# Substitutions in a nanobody against a Clostridium DUF1659 protein

The target is a DUF1659 domain-containing protein from Clostridium, possibly a single domain of it: MAITRIQTGCTLAIEVQKGEDKLGDPIYTKKNFSSVNPKRTPEEVFEVAQAFEKIFANDCKNYFITDISKLMQEED

The starting binder is a nanobody (VHH): QVQLQESGGGLVQAGGSLRLSCAASGSILIVVIMDWDRQAPGKQRELVATISLKGTTTYADSVKGRFTISRDNAKNTVYLQMNSLKPEDTAVYYCNADIILPDYKLYDYWGQGTQVTVSS

A model of the two together, with the target as the first chain:
């Protein structure tokens, strides 16, 4: 009896500059996009992030992928 | 409201060619990634080809060298040129796209599918 991992969700997070602190250093906020198709490769998700970056017109710092998977016991 | 509409399917003899089209319509900010998937009777849906906004393509091993994906960004349309068709290419072909709407959110859309039948 095998245990399988089924990816059920994928979230892209982008750190986008929202302003500066008292010392003039950039402050970032994390924007999440929870409907990323799980079949996309990291390279494809990065292109999605770049599309958002152009739309935001703000500096972006880091990009994160969070994958959520369901563990399932296979039935006969 | 966004819709993906496939066209170009049909019946073709082995060795023949077909060109599929899929147009995205509605209030769209940007279509980022477009792909074609297929599902044959009794089989799981499989990814056939992808094309990103900047034109990077990928292909399933079973179609490399025979199928070419392309896109027209002005029309939000993706194409699949299918050459040297084989009976095992018989399936319903689905268009799928990652689309950013004016609310600045990402959405996943699927078309309803178009039948491709390759006879020997």

The target site combines a helical surface, including E44, E47, V48, A51, F52 and I55, with a loop carrying V36, N37, K39 and R40. Residues are numbered sequentially along each chain, not by an antibody scheme. All structures and binding effects here are computed, not measured in a laboratory.

## Round 1: T57→I

Judged against the running best, for now the starting design, the T57→I variant's predicted hold is about the same. Neither side chain at this CDR2 position touches the target steadily, so the added hydrophobicity seems to find no partner. T57 stays.

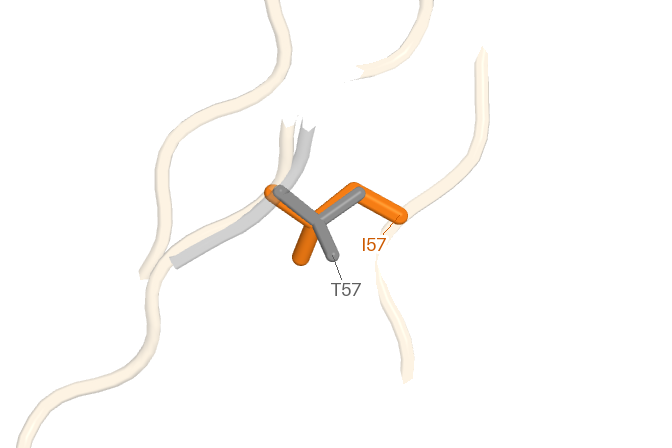
T57→I, with no target residue near enough to draw; close-ups show the old side chain in gray, the new in orange and target residues in blue. Dashes in these pictures mark polar contacts in a single prediction; a bond that most other predictions lack is treated as absent in the text.

## Round 2: D98→E

Predicted engagement of the target by the D98→E variant wanes. In CDR3, D98 forms a salt bridge with the target's R40, whereas the variant cannot be placed reliably. Glutamate keeps the charge, so its extra length may be the difficulty.

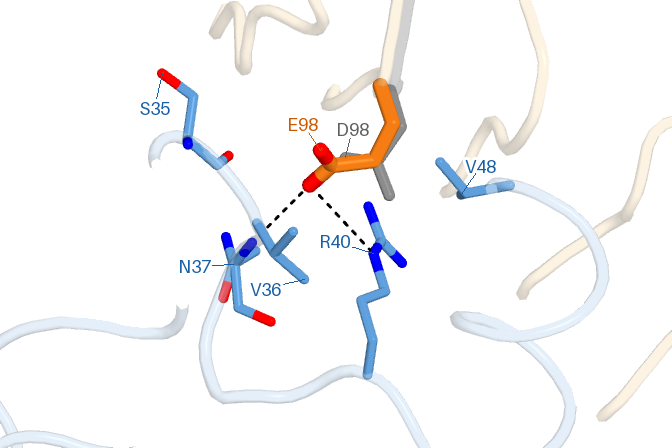
D98→E beside target residues including N37 and R40.

## Round 3: D35→Y

Bearing D35→Y, the binder is predicted to bind far less strongly. D35 in CDR1 makes salt bridges with the target's K39 and R40. The variant has no dependable pose, plausibly because a bulky, neutral ring cannot balance those positive charges.

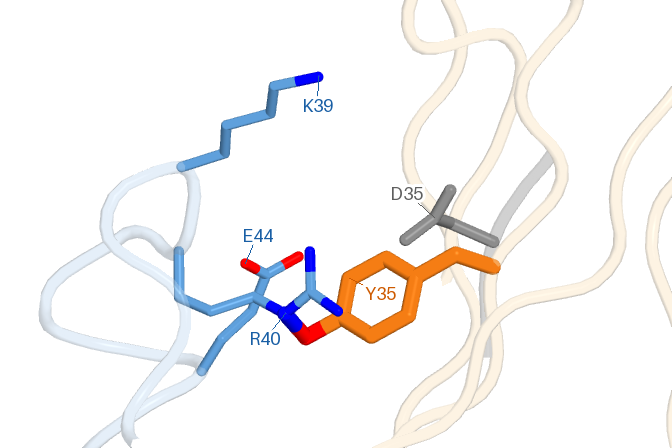
D35→Y with target residues K39, R40 and E44.

## Round 4: I33→L

The binder bearing I33→L is predicted to underperform the running best. I33 in CDR1 rests against the target's R40 and E44, while the leucine variant's placement is uncertain. These side chains are equal in size but branch differently, suggesting that shape matters here.

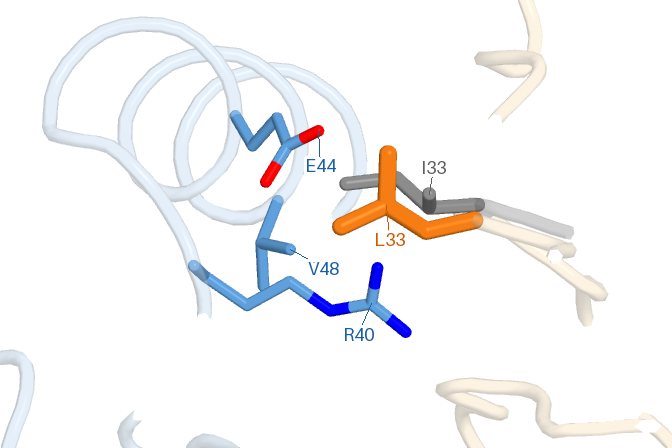
I33→L with target residues R40, E44 and V48.

## Round 5: Y104→I

Against the running best, the Y104→I variant's modelled hold is firmer. In CDR3, the tyrosine touches the target's I55; isoleucine keeps that contact and also reaches F52. A compact aliphatic group probably fits this hydrophobic patch better than the ring. The substitution is carried forward.

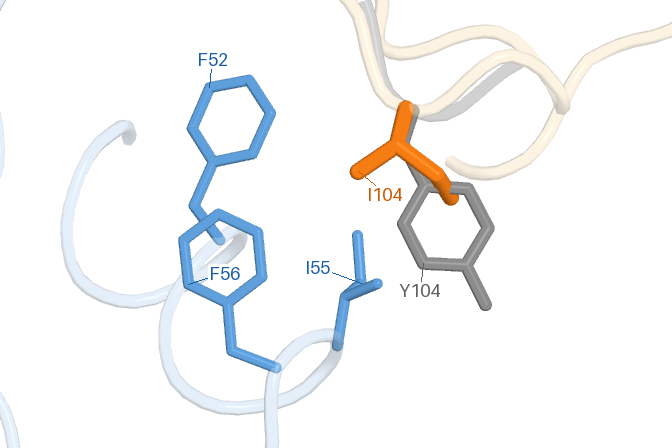
Y104→I with target residues F52, I55 and F56.

## Round 6: V32→Y

With V32→Y, computed engagement falls sharply. V32 in CDR1 sits against the target's V48, and the tyrosine variant finds no convincing binding position. The space beside the helix is likely too tight for a large ring.

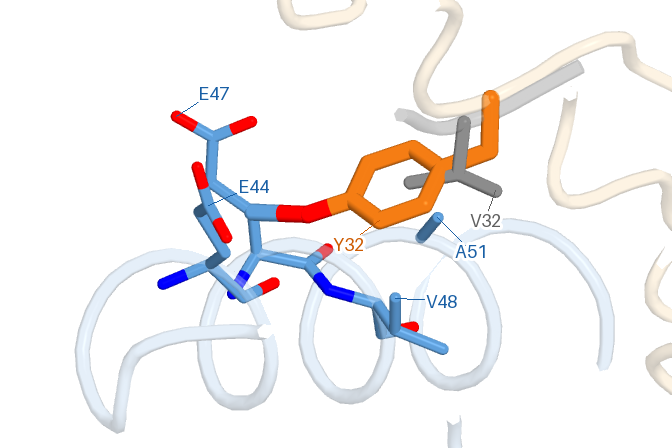
V32→Y with target residues E44, E47, V48 and A51.

## Round 7: I104→G

Bearing I104→G, the binder is expected to bind much more weakly. Glycine removes the side chain that meets the target's F52 and I55, and the pose becomes unreliable. Lost hydrophobic contact and a floppier CDR3 could both contribute. I104 stays.

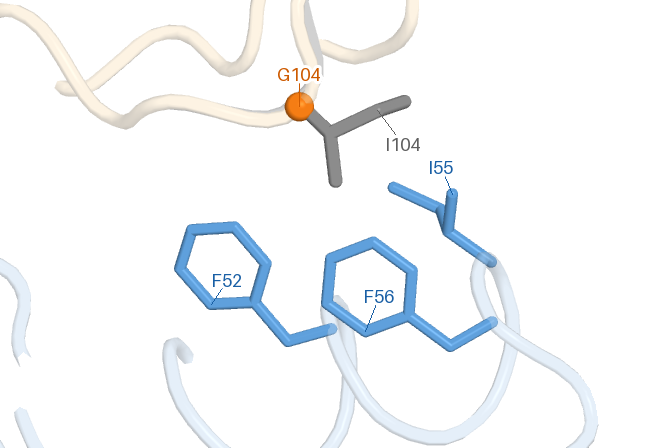
I104→G with target residues F52, I55 and F56.

## Round 8: S52→T

The binder bearing S52→T is predicted to outperform the running best. In CDR2, threonine preserves serine's hydrogen bond to the target's E47 and also nestles against that residue, presumably helped by its extra methyl group.

Elsewhere, the binder's V32 gains contact with the target's A51, and I33 with V48, while the binder's T50 loses a hydrogen bond to E44. This variant becomes the running best.

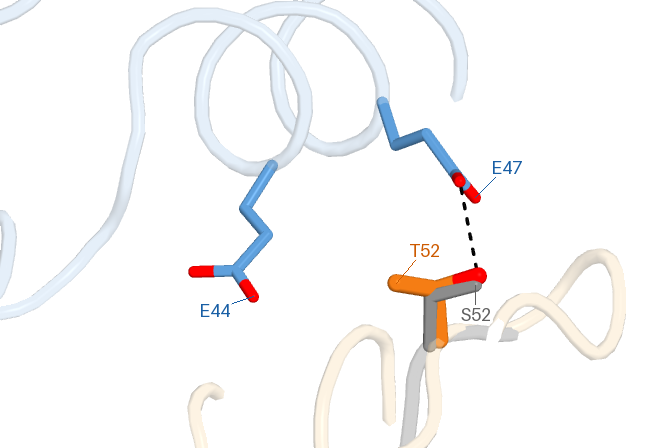
S52→T with target residues E44 and E47.

## Round 9: I33→G

Judged against the running best, the I33→G variant's predicted hold is far looser. I33 now touches the target's R40, E44 and V48; without its side chain, no trustworthy pose emerges. Taken with the leucine result, this suggests a need for both bulk and a particular shape.

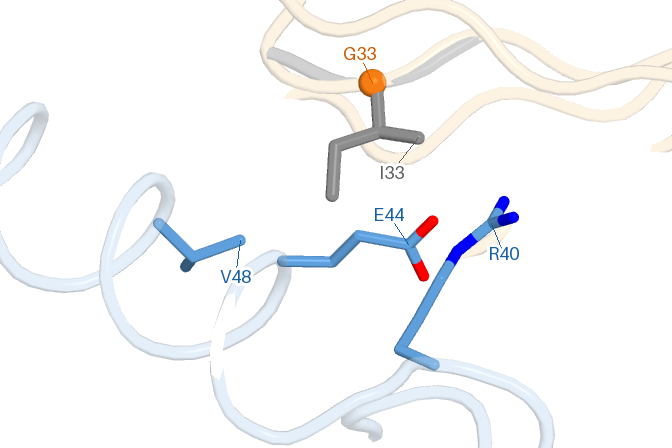
I33→G laid onto the earlier design's pose, with target residues R40, E44 and V48.

## Round 10: I100→M

Modelled engagement by the I100→M variant drops steeply. I100 in CDR3 lies against the target's A51, F52 and I55, while the variant's position is unresolved. Methionine is also hydrophobic, but its longer, flexible chain may fill this spot poorly.

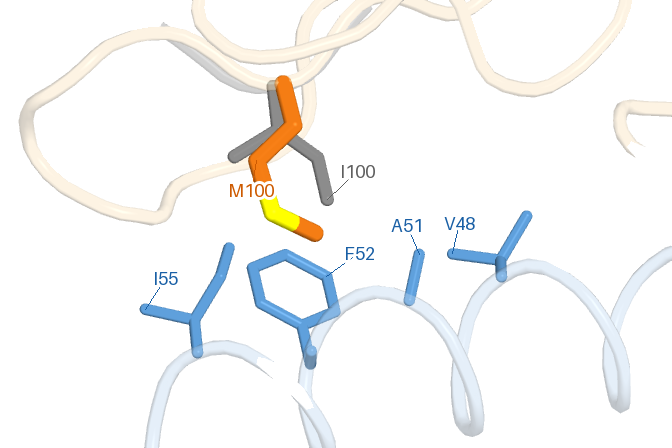
I100→M laid onto the earlier design's pose, with target residues V48, A51, F52 and I55.

## Round 11: N96→D

Bearing N96→D, the binder is predicted to bind less strongly. N96 in CDR3 hydrogen-bonds to the target's N37, K39 and R40. Aspartate keeps the N37 bond and forms a salt bridge with K39, but loses R40. Another negative charge near the binder's D35 and D98 may cost more than the bridge repays. N96 stays.

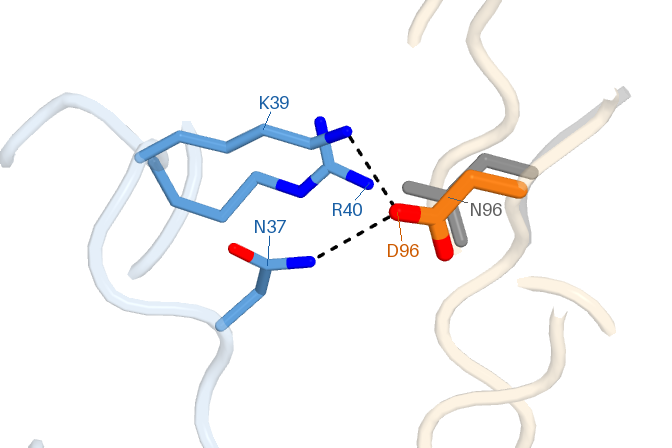
N96→D with target residues N37, K39 and R40.

## Round 12: I104→V

The binder bearing I104→V is predicted to perform much like the running best. Valine touches the target's F52 and I55 just as isoleucine does, so either compact, branched side chain seems sufficient. I104 is retained.

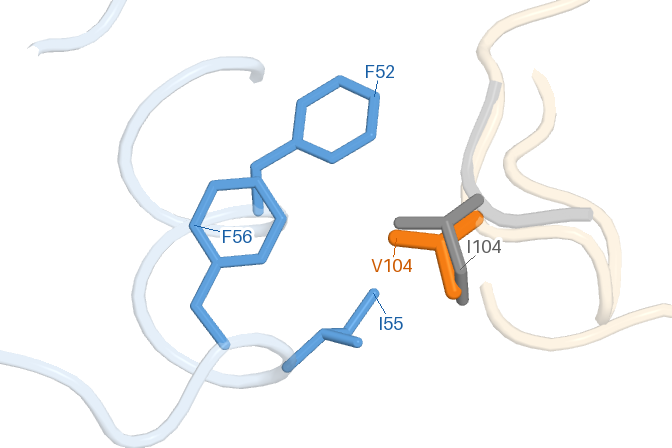
I104→V with target residues F52, I55 and F56.

## Round 13: T56→S

Against the running best, the T56→S variant's computed hold is essentially unchanged. Both side chains only graze the target's E47 from CDR2, so the methyl group apparently matters little here. T56 stays.

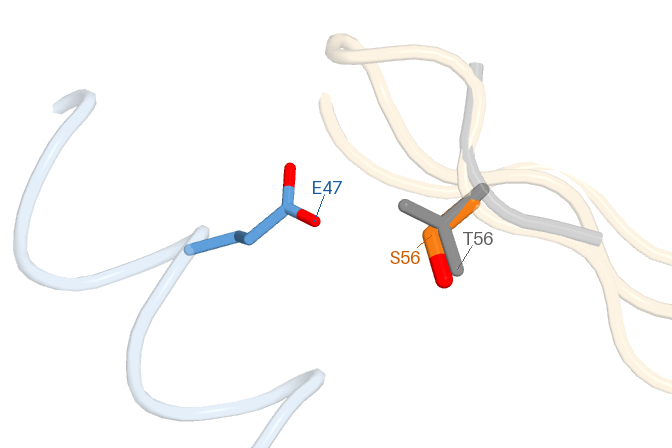
T56→S with target residue E47.

## Round 14: Y107→K

Predicted engagement by the Y107→K variant intensifies. Neither residue at this CDR3 position makes steady contact with the target, so direct contacts do not explain the gain.

Nearby, the binder's D98 gains a hydrogen bond to the target's N37 and fits closely against N37 and R40. Meanwhile N96 loses its bond to the target's R40, and I104 its contact with I55. A subtle resettling of CDR3 is one possible cause. The substitution is carried forward.

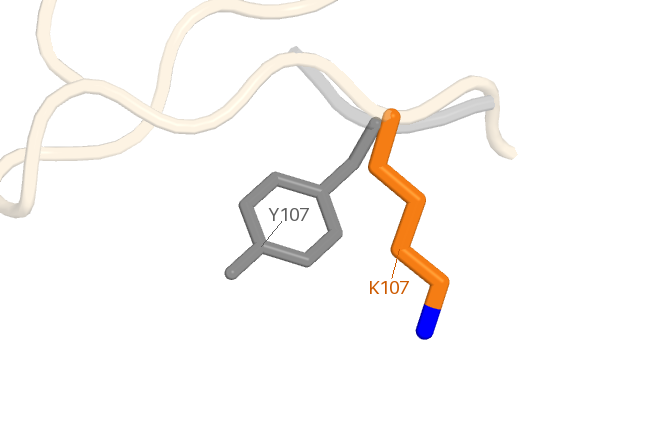
Y107→K, with no target residue near enough to draw.

## Round 15: T50→R

Bearing T50→R, the binder is expected to bind far less strongly. T50 in CDR2 only brushes the target's R40 and E44. Arginine forms a salt bridge with E44 but brings positive charge close to K39 and R40. The binder's I33 also loses contact with V48, and D98 its close fit against N37 and R40. Repulsion and crowding probably outweigh the new bridge, and T50 stays.

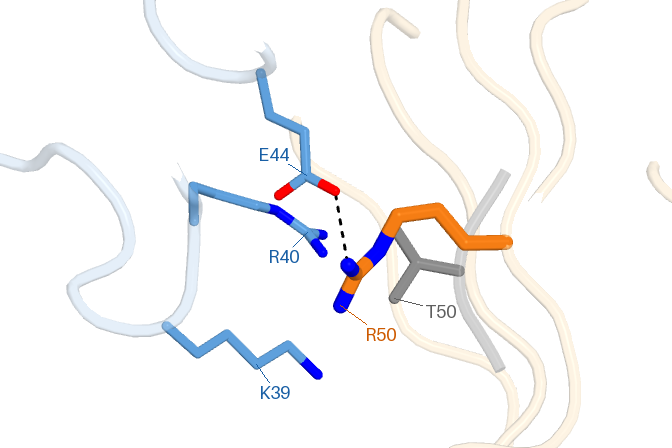
T50→R with target residues K39, R40 and E44.

## Round 16: D98→T

The binder bearing D98→T is predicted to underperform the running best. Threonine hydrogen-bonds to the target's R40 but gives up aspartate's salt bridge and its contacts with N37. The binder's N96 trades its bond to N37 for one to R40, and D108 gains a bond to N37. With glutamate also faring worse, this position seems to need both negative charge and short reach. D98 stays.

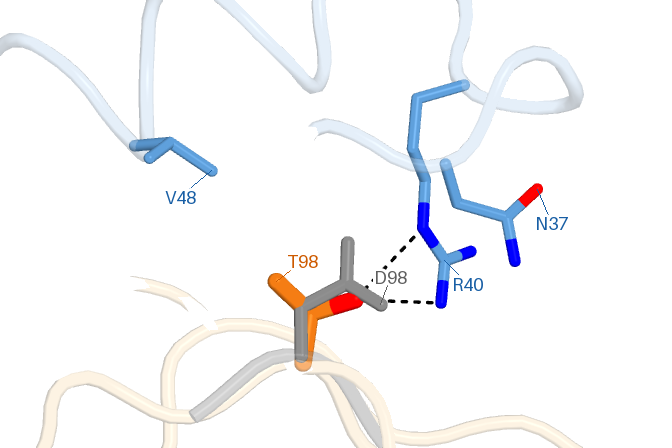
D98→T with target residues N37, R40 and V48.

## The final design

The overall best carries S52→T/Y104→I/Y107→K: QVQLQESGGGLVQAGGSLRLSCAASGSILIVVIMDWDRQAPGKQRELVATITLKGTTTYADSVKGRFTISRDNAKNTVYLQMNSLKPEDTAVYYCNADIILPDIKLKDYWGQGTQVTVSS

It is predicted to bind far better than the starting design, with moderate confidence in the modelled interface.

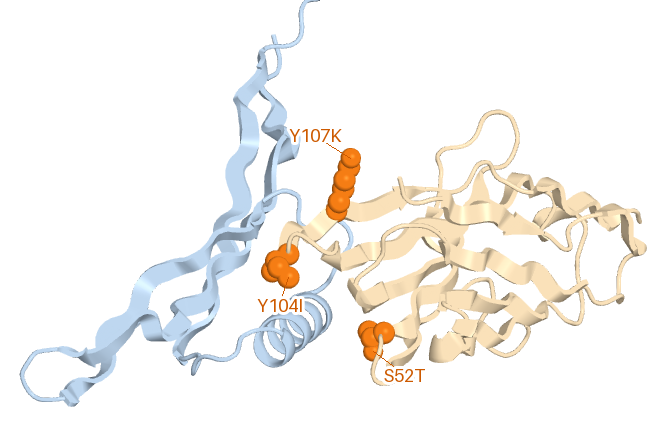
The final complex, with the target in pale blue, the binder in pale orange and the changed side chains as orange spheres.

## What this target wants from a binder

On the target's V48, A51, F52 and I55, the predictions favor compact, branched hydrophobic side chains: the binder's V32, I33 and I100, with isoleucine or valine at 104. The binder's L29 and L106 also contact this surface but are untested.

Facing the target's N37, K39 and R40, they favor aspartates at binder positions 35 and 98 and a neutral asparagine at 96. The untested framework residue D37 adds a salt bridge to K39. Beside the target's E47, threonine is preferred to serine at binder position 52. Lysine at 107 helps without a steady contact, while positions 56 and 57 tolerate the changes tried.

The predictions argue against large rings at 32 and 35, glycine at 33 and 104, and a long, positive side chain at 50. Even conservative swaps at 33, 98 and 100 are disfavored, and a new salt bridge alone does not ensure stronger predicted binding.